Shaping a minibinder against a TetR/AcrR family regulator

The starting design is an 89-residue minibinder that lays its second and third helices against a mostly helical surface of its target, a TetR/AcrR family transcriptional regulator from Streptosporangiaceae. All structures and effects on binding described here come from computer prediction, not laboratory experiment.

Target: MEQLVEVAVRLVLEDMLPDELPMLAAEALARGVDSPALRELAGLFSHEVRESRDLFHQAMEELGSPVPDVEEARPRMMAVVARRALRGEMSLPSAAHGVYWQSCYISTSRPSRTEIMMAFLSLQTAWEDHPEKRAQIEEHIRAAMRRLLEELEGPARTP

Starting design: MSKEEDVERFVSILDAILSANPGKKGARNYVRLFYFFVLKNPETSEKEILKAKYYGVEFLLENYGDSLDPESLRTLKSLFEEIDKELHQ

This is the structural model for those sequences.
Amino acid sequence: MEQLVEVAVRLVLEDMLPDELPMLAAEALARGVDSPALRELAGLFSHEVRESRDLFHQAMEELGSPVPDVEEARPRMMAVVARRALRGEMSLPSAAHGVYWQSCYISTSRPSRTEIMMAFLSLQTAWEDHPEKRAQIEEHIRAAMRRLLEELEGPARTP
Amino acid sequence: MSKEEDVERFVSILDAILSANPGKKGARNYVRLFYFFVLKNPETSEKEILKAKYYGVEFLLENYGDSLDPESLRTLKSLFEEIDKELHQ
């Protein structure tokens, strides 16, 4: 289920193509995630991209996790990137750049937008120029990613 | 002065400093990425731009200040004081 939520975010932000959706649906079914639209999606050919997109949206509704709009997807993408970095699934400087990139597009009404941008841009910049300090800078990136997740997914909803 | 002219002036000052102090590839990328951040979202407010300038110059002083020539360091410190006054008035 977590993987399908991540797919929804990537699809909305055009970070993936819908030709991957039938295989991802089949993989989700194999893990026990099931809905009528998800079963139909798994049966499509990869070139059936419009139908795949429509069925994916319907499957996510049936699973109780509607596909977010763009504005909702951007902070979720920051959280996706932060988690991948902390799991060792992305290089830390690439993950810092990814968070910076989303901060360029996030709503200007969100608190801490500029602080998020500057934190990750600064860490990426320092990592590039100070190879002798990379281990220390990478620990700072991890700490910043943990703080980012707290801000985005805090216990209630937080500010 | 327009928002774009203000940002162009700021970037021009930093570009001059970095041209006088070669070998700081990441700092030069900061300048380019700061420029993108400001221009990519036209709703970015003058206050957000001022905060981004403030944090950016603070970062440059803390991480590169000891490796700048004395004139560049004076220019950067003077710029920081100007931004700090503007941000906190």

Residues numbered 97 and above are the target's; lower numbers, and all edits, are the binder's. Tyr30, Leu33, Phe37, Tyr55 and Phe59 cover a largely nonpolar patch including Tyr100, Met117, Met118 and Leu121. Glu48 forms a salt bridge with Arg113, and Lys51 with Glu115, while Tyr64 and the backbone of residues 25 to 27 hydrogen-bond to Asp129. Each step is compared with the working design, the best so far.

1. Problem: What do Tyr30Phe, Phe36His and Thr44Ile do together? Solution: The variant is predicted to bind worse and is set aside. Phe30 keeps Met118 and Leu121 and adds Thr125, and His36 reaches Trp101. However, isoleucine cannot make the hydrogen bond that loop residue Thr44 gave Arg113, a possible cause that this step does not isolate.

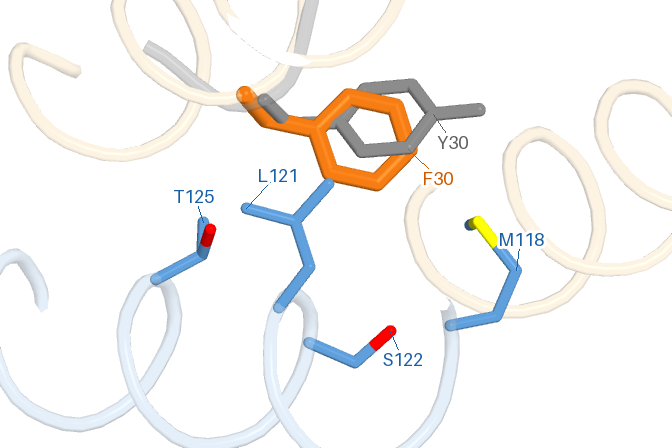
Tyr30Phe beside Met118, Leu121, Ser122 and Thr125, with the old side chain gray, the new one orange and target residues blue. Here and below, any dashes link polar atoms that lie close in one sampled model; a bond that most other predictions lack is treated as absent in the text.

2. Problem: How does the design fare with Ala27Asn, Leu33Tyr and Tyr55His? Solution: It is predicted to bind far worse, with no reliable placement on the target. Ala27 bonded to Asp129 through its backbone, Leu33 nestled among His97, Tyr100 and Leu121, and Tyr55 engaged Glu115 and Met118. Tyrosine may crowd position 33, but any of these edits could be responsible.

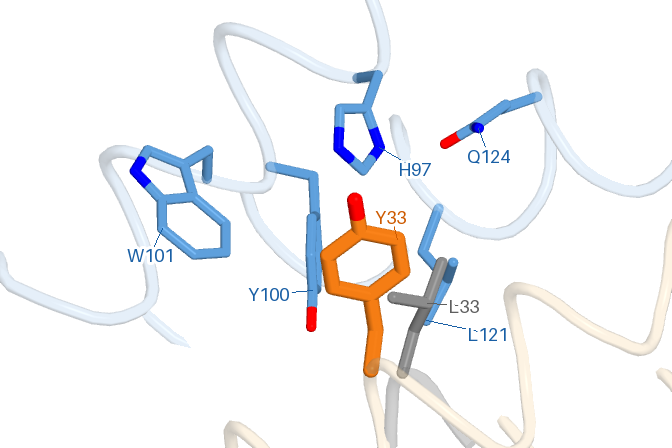
Leu33Tyr, laid onto the earlier pose, near His97, Tyr100 and Leu121.

3. Problem: What follows from Phe36His, Glu43Asp and Asn63Ser? Solution: The trio is predicted to stabilize the complex and enters the working design. Asn63 only brushed Ala126 and His130, whereas Ser63 makes a backbone hydrogen bond to His130. Phe34 gains Met118, though Lys25 loses its bond to Asp129. His36 and Asp43 touch little, so Ser63 is a plausible but unproven contributor.

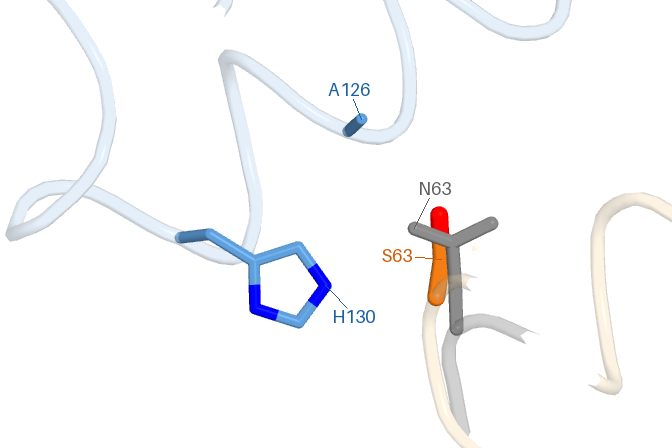
Asn63Ser beside Ala126 and His130.

4. Problem: What is the effect of reversing a charge with Glu48Lys? Solution: The complex is predicted to be strongly destabilized, and its arrangement becomes uncertain. In the working design, Glu48 of helix 3 only grazes Thr108, Arg113 and Thr114. Charges act at a distance, though, so Arg113 may repel lysine.

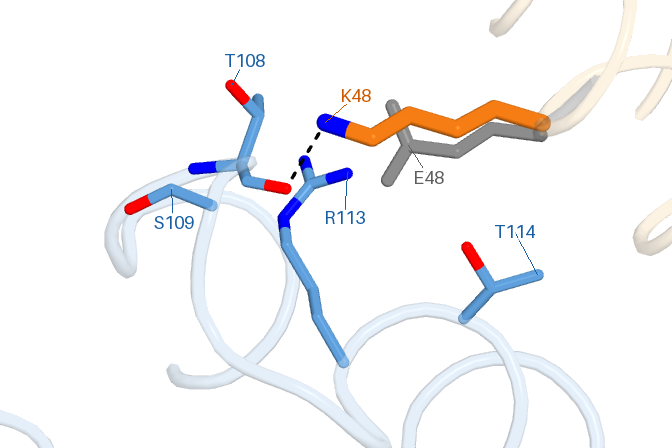
Glu48Lys near Thr108, Arg113 and Thr114.

5. Problem: What happens with Asp43Ile and Tyr64Ala? Solution: The pair is predicted to bind much worse, leaving no dependable pose. Asp43 merely skimmed Thr108, but Tyr64 hydrogen-bonded to Asp129 and rested against it and His130. Alanine offers neither ring nor hydroxyl, making it the likelier culprit.

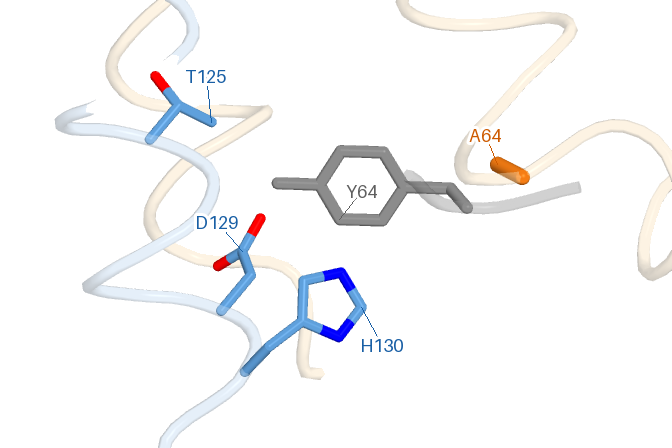
Tyr64Ala near Thr125, Asp129 and His130.

6. Problem: How does the neutral amide of Glu48Asn compare? Solution: This edit is predicted to bind worse, so Glu48 stays. The shorter Asn48 still brushes Thr108 and Thr114 but not Arg113, and Ala52 loses Met118. Removing the charge costs less than reversing it, which suggests that an acid suits this spot.

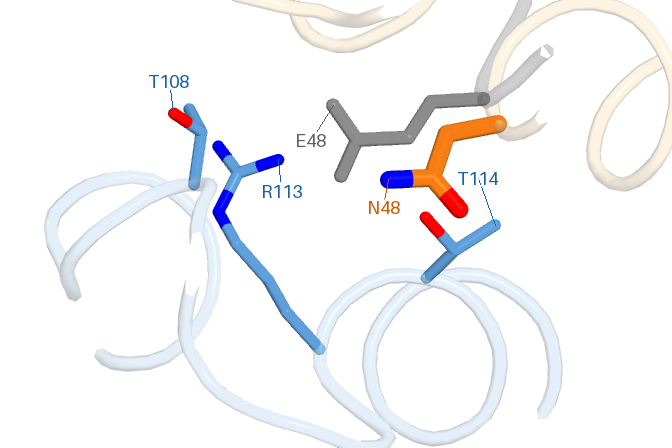
Glu48Asn near Thr108, Arg113 and Thr114.

7. Problem: What comes of Leu33Val, Phe37Leu and Val38Trp in helix 2? Solution: Together they are predicted to destabilize the complex. Val33 retains Tyr100 and Leu121, Leu37 meets Met117 where Phe37 only grazed Tyr100 and Arg113, and position 38 stays off the target. These contacts do not explain the loss.

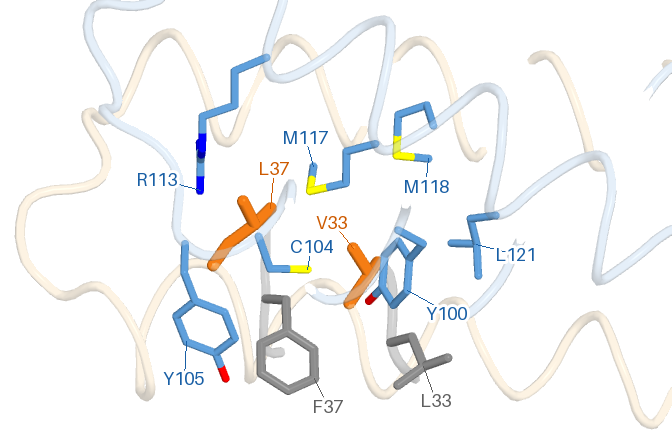
Leu33Val and Phe37Leu near Tyr100, Met117 and Leu121.

8. Problem: What does trading a ring for an acid, Phe37Asp, do? Solution: Predicted binding is about the same, and the edit is not kept. Asp37 hydrogen-bonds to Tyr100 and Tyr30 to Ser122, but Leu33 loses Tyr100 and Tyr30 loses Met118. Gains and losses may cancel, and the ring at 37 appears dispensable.

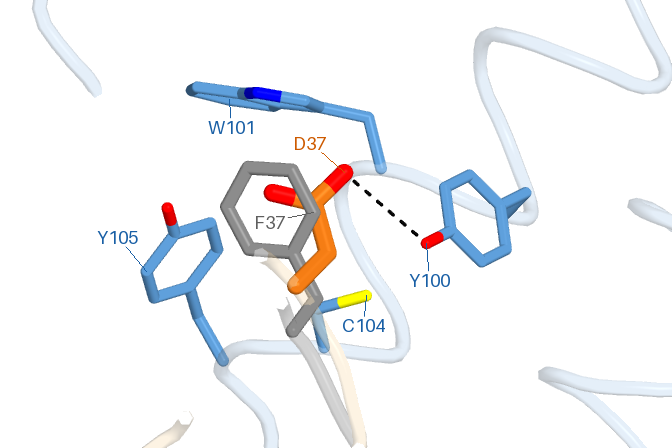
Phe37Asp near Tyr100, Trp101, Cys104 and Tyr105.

9. Problem: Where do Lys24Glu and Tyr64Trp lead? Solution: The variant is predicted to bind far worse and finds no trustworthy position. Glu24 brings negative charge to a loop bordering Asp129, while tryptophan is bulkier than Tyr64 and lacks the hydroxyl that bonded to that residue. Either could be costly.

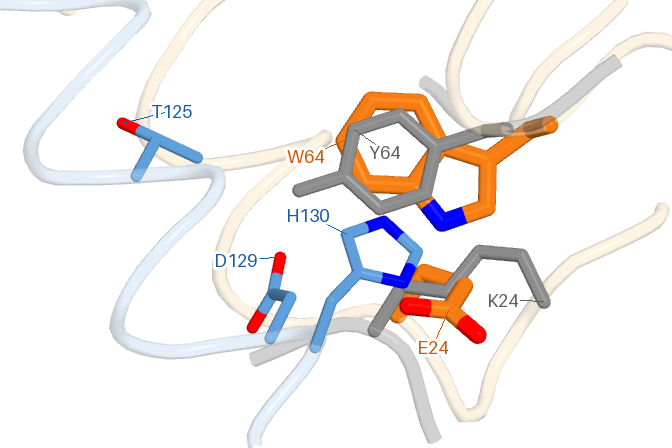
Tyr64Trp and Lys24Glu near Thr125, Asp129 and His130.

10. Problem: What about Tyr30His, Ala52Gly and Phe59Met? Solution: These are predicted to destabilize the complex severely, with no clear docking. Tyr30 covered Met118, Leu121 and Thr125, Ala52 touched Met118, and Phe59 lay across Ser122, Thr125 and Ala126. Shrinking or loosening all three probably weakens the central packing.

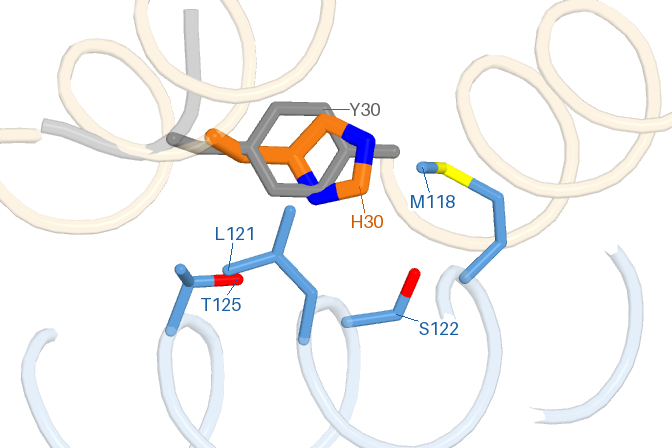
Tyr30His near Met118, Leu121, Ser122 and Thr125.

11. Problem: What does one added methyl group, Gly56Ala, do? Solution: The edit is predicted to bind better and joins the working design. Like glycine, Ala56 only skims Met118. Elsewhere, Asn29 meets Leu121, and both it and the Gly26 backbone hydrogen-bond to Thr125, while Phe34 leaves Met118. Alanine favors helices, so it may act indirectly by steadying helix 3.

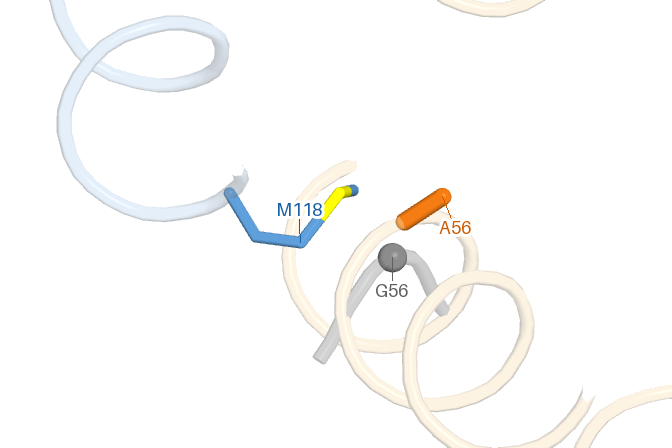
Gly56Ala beside Met118.

12. Problem: How do Lys24Val, Tyr30Glu and Ala56Val play out? Solution: The design is predicted to bind much worse, and its pose is unresolved. Lys24 had little contact to lose. Glutamate, however, puts a charge where Tyr30 covered Met118 and Leu121, and branched valine may fit helix 3 less well than alanine.

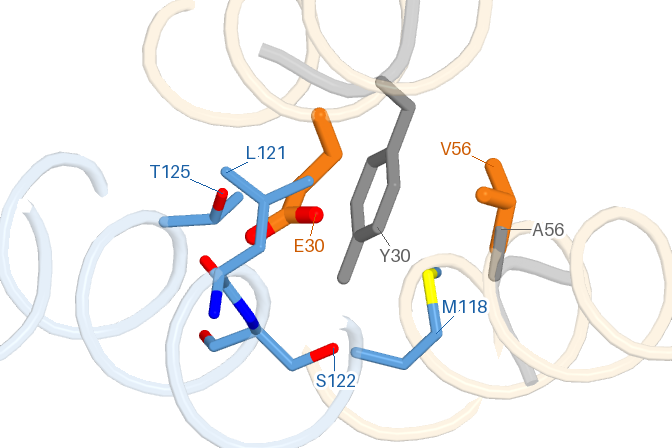
Tyr30Glu and Ala56Val, laid onto the earlier pose, near Met118, Leu121, Ser122 and Thr125.

13. Problem: What does Gly26Tyr do at the start of helix 2? Solution: Predicted stability hardly changes, so glycine remains. Tyr26 leans on Glu128 and Asp129 and keeps the backbone bond to Asp129, but not to Thr125. Asn29 loses Leu121, Thr125 and Glu128, perhaps offsetting the new contacts.

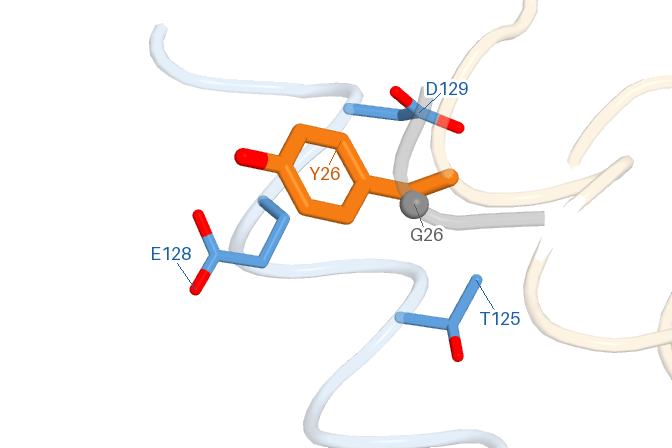
Gly26Tyr near Thr125, Glu128 and Asp129.

14. Problem: What results from Lys25Ala and Leu33Val? Solution: The pair is predicted to destabilize the complex greatly. Ala25 loses the backbone bond Lys25 had regained with Asp129. Val33 keeps Tyr100 and Leu121 but no longer reaches Met117 or Met118, and Gly26 and Asn29 release Thr125. Both variants carrying Val33 fare worse, hinting that leucine's length matters, though neither tests it alone.

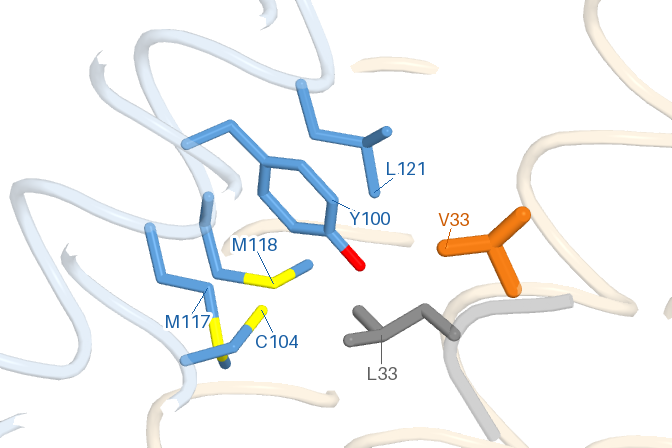
Leu33Val near Tyr100, Met117, Met118 and Leu121.

15. Problem: What is the effect of Gly23Lys in the loop before helix 2? Solution: The variant is predicted to bind about equally well and is not adopted. Gly23 just brushed Asp129, and Lys23 makes no lasting contact, so its charge apparently finds no partner. Gly26 loses its bond to Thr125 without evident cost.

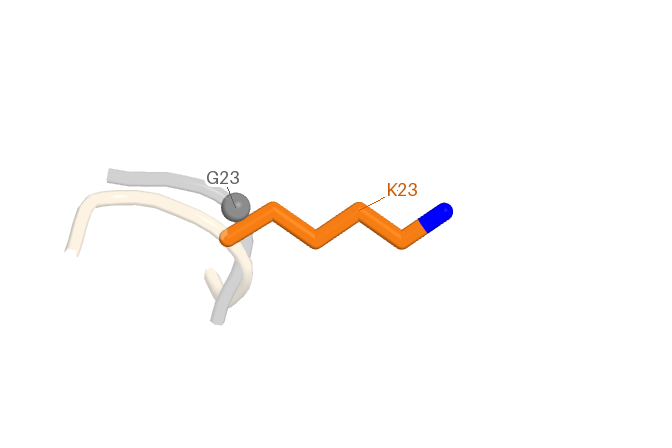
Gly23Lys, with no target residue close enough to be drawn.

16. Problem: How does the complex respond to His36Ile and Lys51His? Solution: It is predicted to be strongly destabilized. His36 now lies against Cys104 and Tyr105, contacts that Ile36 loses. Shorter, mostly neutral His51 gives up the salt bridge to Glu115 and only grazes Thr114, while Ala52 loses Met118. Both edits may contribute.

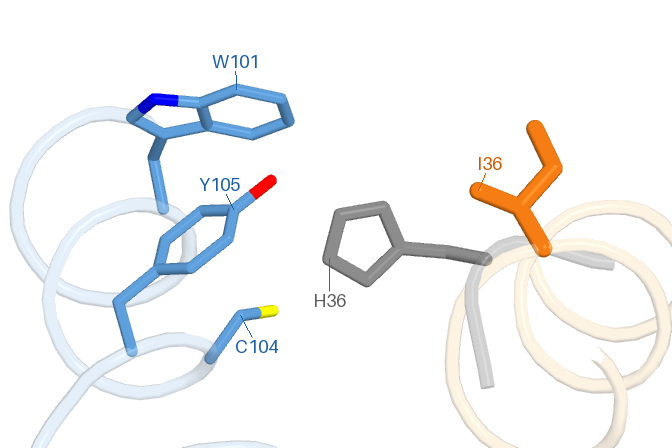
His36Ile near Trp101, Cys104 and Tyr105.

17. Problem: What do Tyr30Phe and Phe37Gly do together? Solution: The variant is predicted to bind better and becomes the working design. Phe30 gives up the hydrogen bond to Ser122 but covers it along with Met118, Leu121 and Thr125. Gly37 only skims Met117, which Phe37 pressed against. Leu33 gains His97 and a backbone bond to Tyr100, and Phe34 regains Met118, while Gly26 and Asn29 release Thr125. Removing bulk may let helix 2 settle differently, but neither edit is isolated.

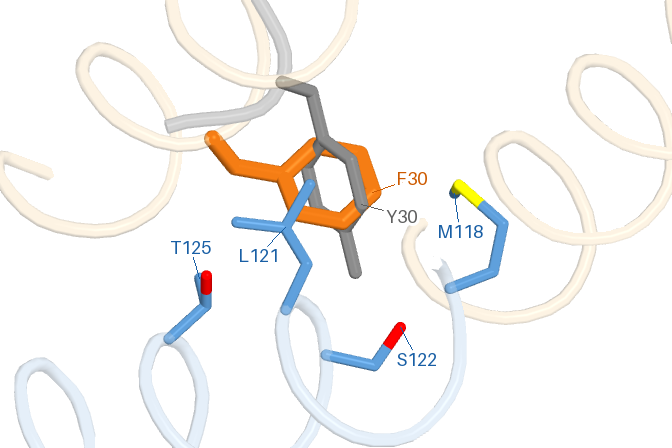
Tyr30Phe beside Met118, Leu121, Ser122 and Thr125.

The best design overall carries Tyr30Phe, Phe36His, Phe37Gly, Glu43Asp, Gly56Ala and Asn63Ser. It is predicted to bind far better than the start, with a confidently modelled interface.

Final design: MSKEEDVERFVSILDAILSANPGKKGARNFVRLFYHGVLKNPDTSEKEILKAKYYAVEFLLESYGDSLDPESLRTLKSLFEEIDKELHQ

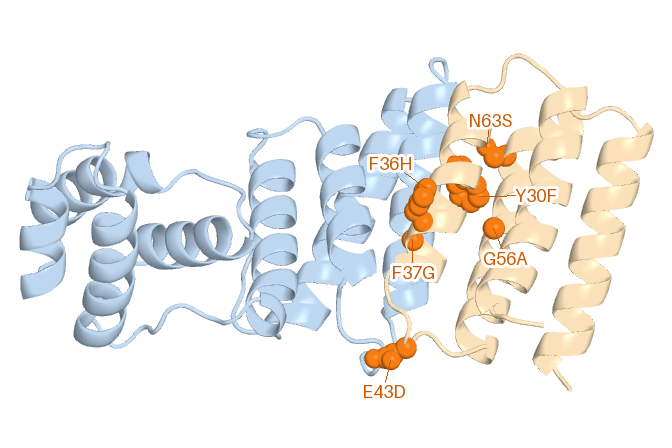
The final complex, with the target pale blue, the binder pale orange and side chains that differ from the start as orange spheres.

The predictions favor a nonpolar center against the target's Tyr100, Met118 and Leu121 and the neighboring helix surface: aromatic rings at binder positions 30, 34, 55 and 59, leucine at 33, and small alanines at 52 and 56. Position 37 needs no ring. Around this center they favor polar partners: Glu48 near Arg113 and Thr114, Tyr55 and Lys51 toward Glu115, Ser63 at His130, and Tyr64 with the backbone of residues 26 and 27 at Asp129.

The clearest thing to avoid is removing or reversing the negative charge at 48. Predictions for combined edits also argue, less directly, against histidine or glutamate at 30, resizing Leu33, replacing Tyr64, and giving up His36 and Lys51 together. Extra bulk at 23 or 26 brings no predicted gain.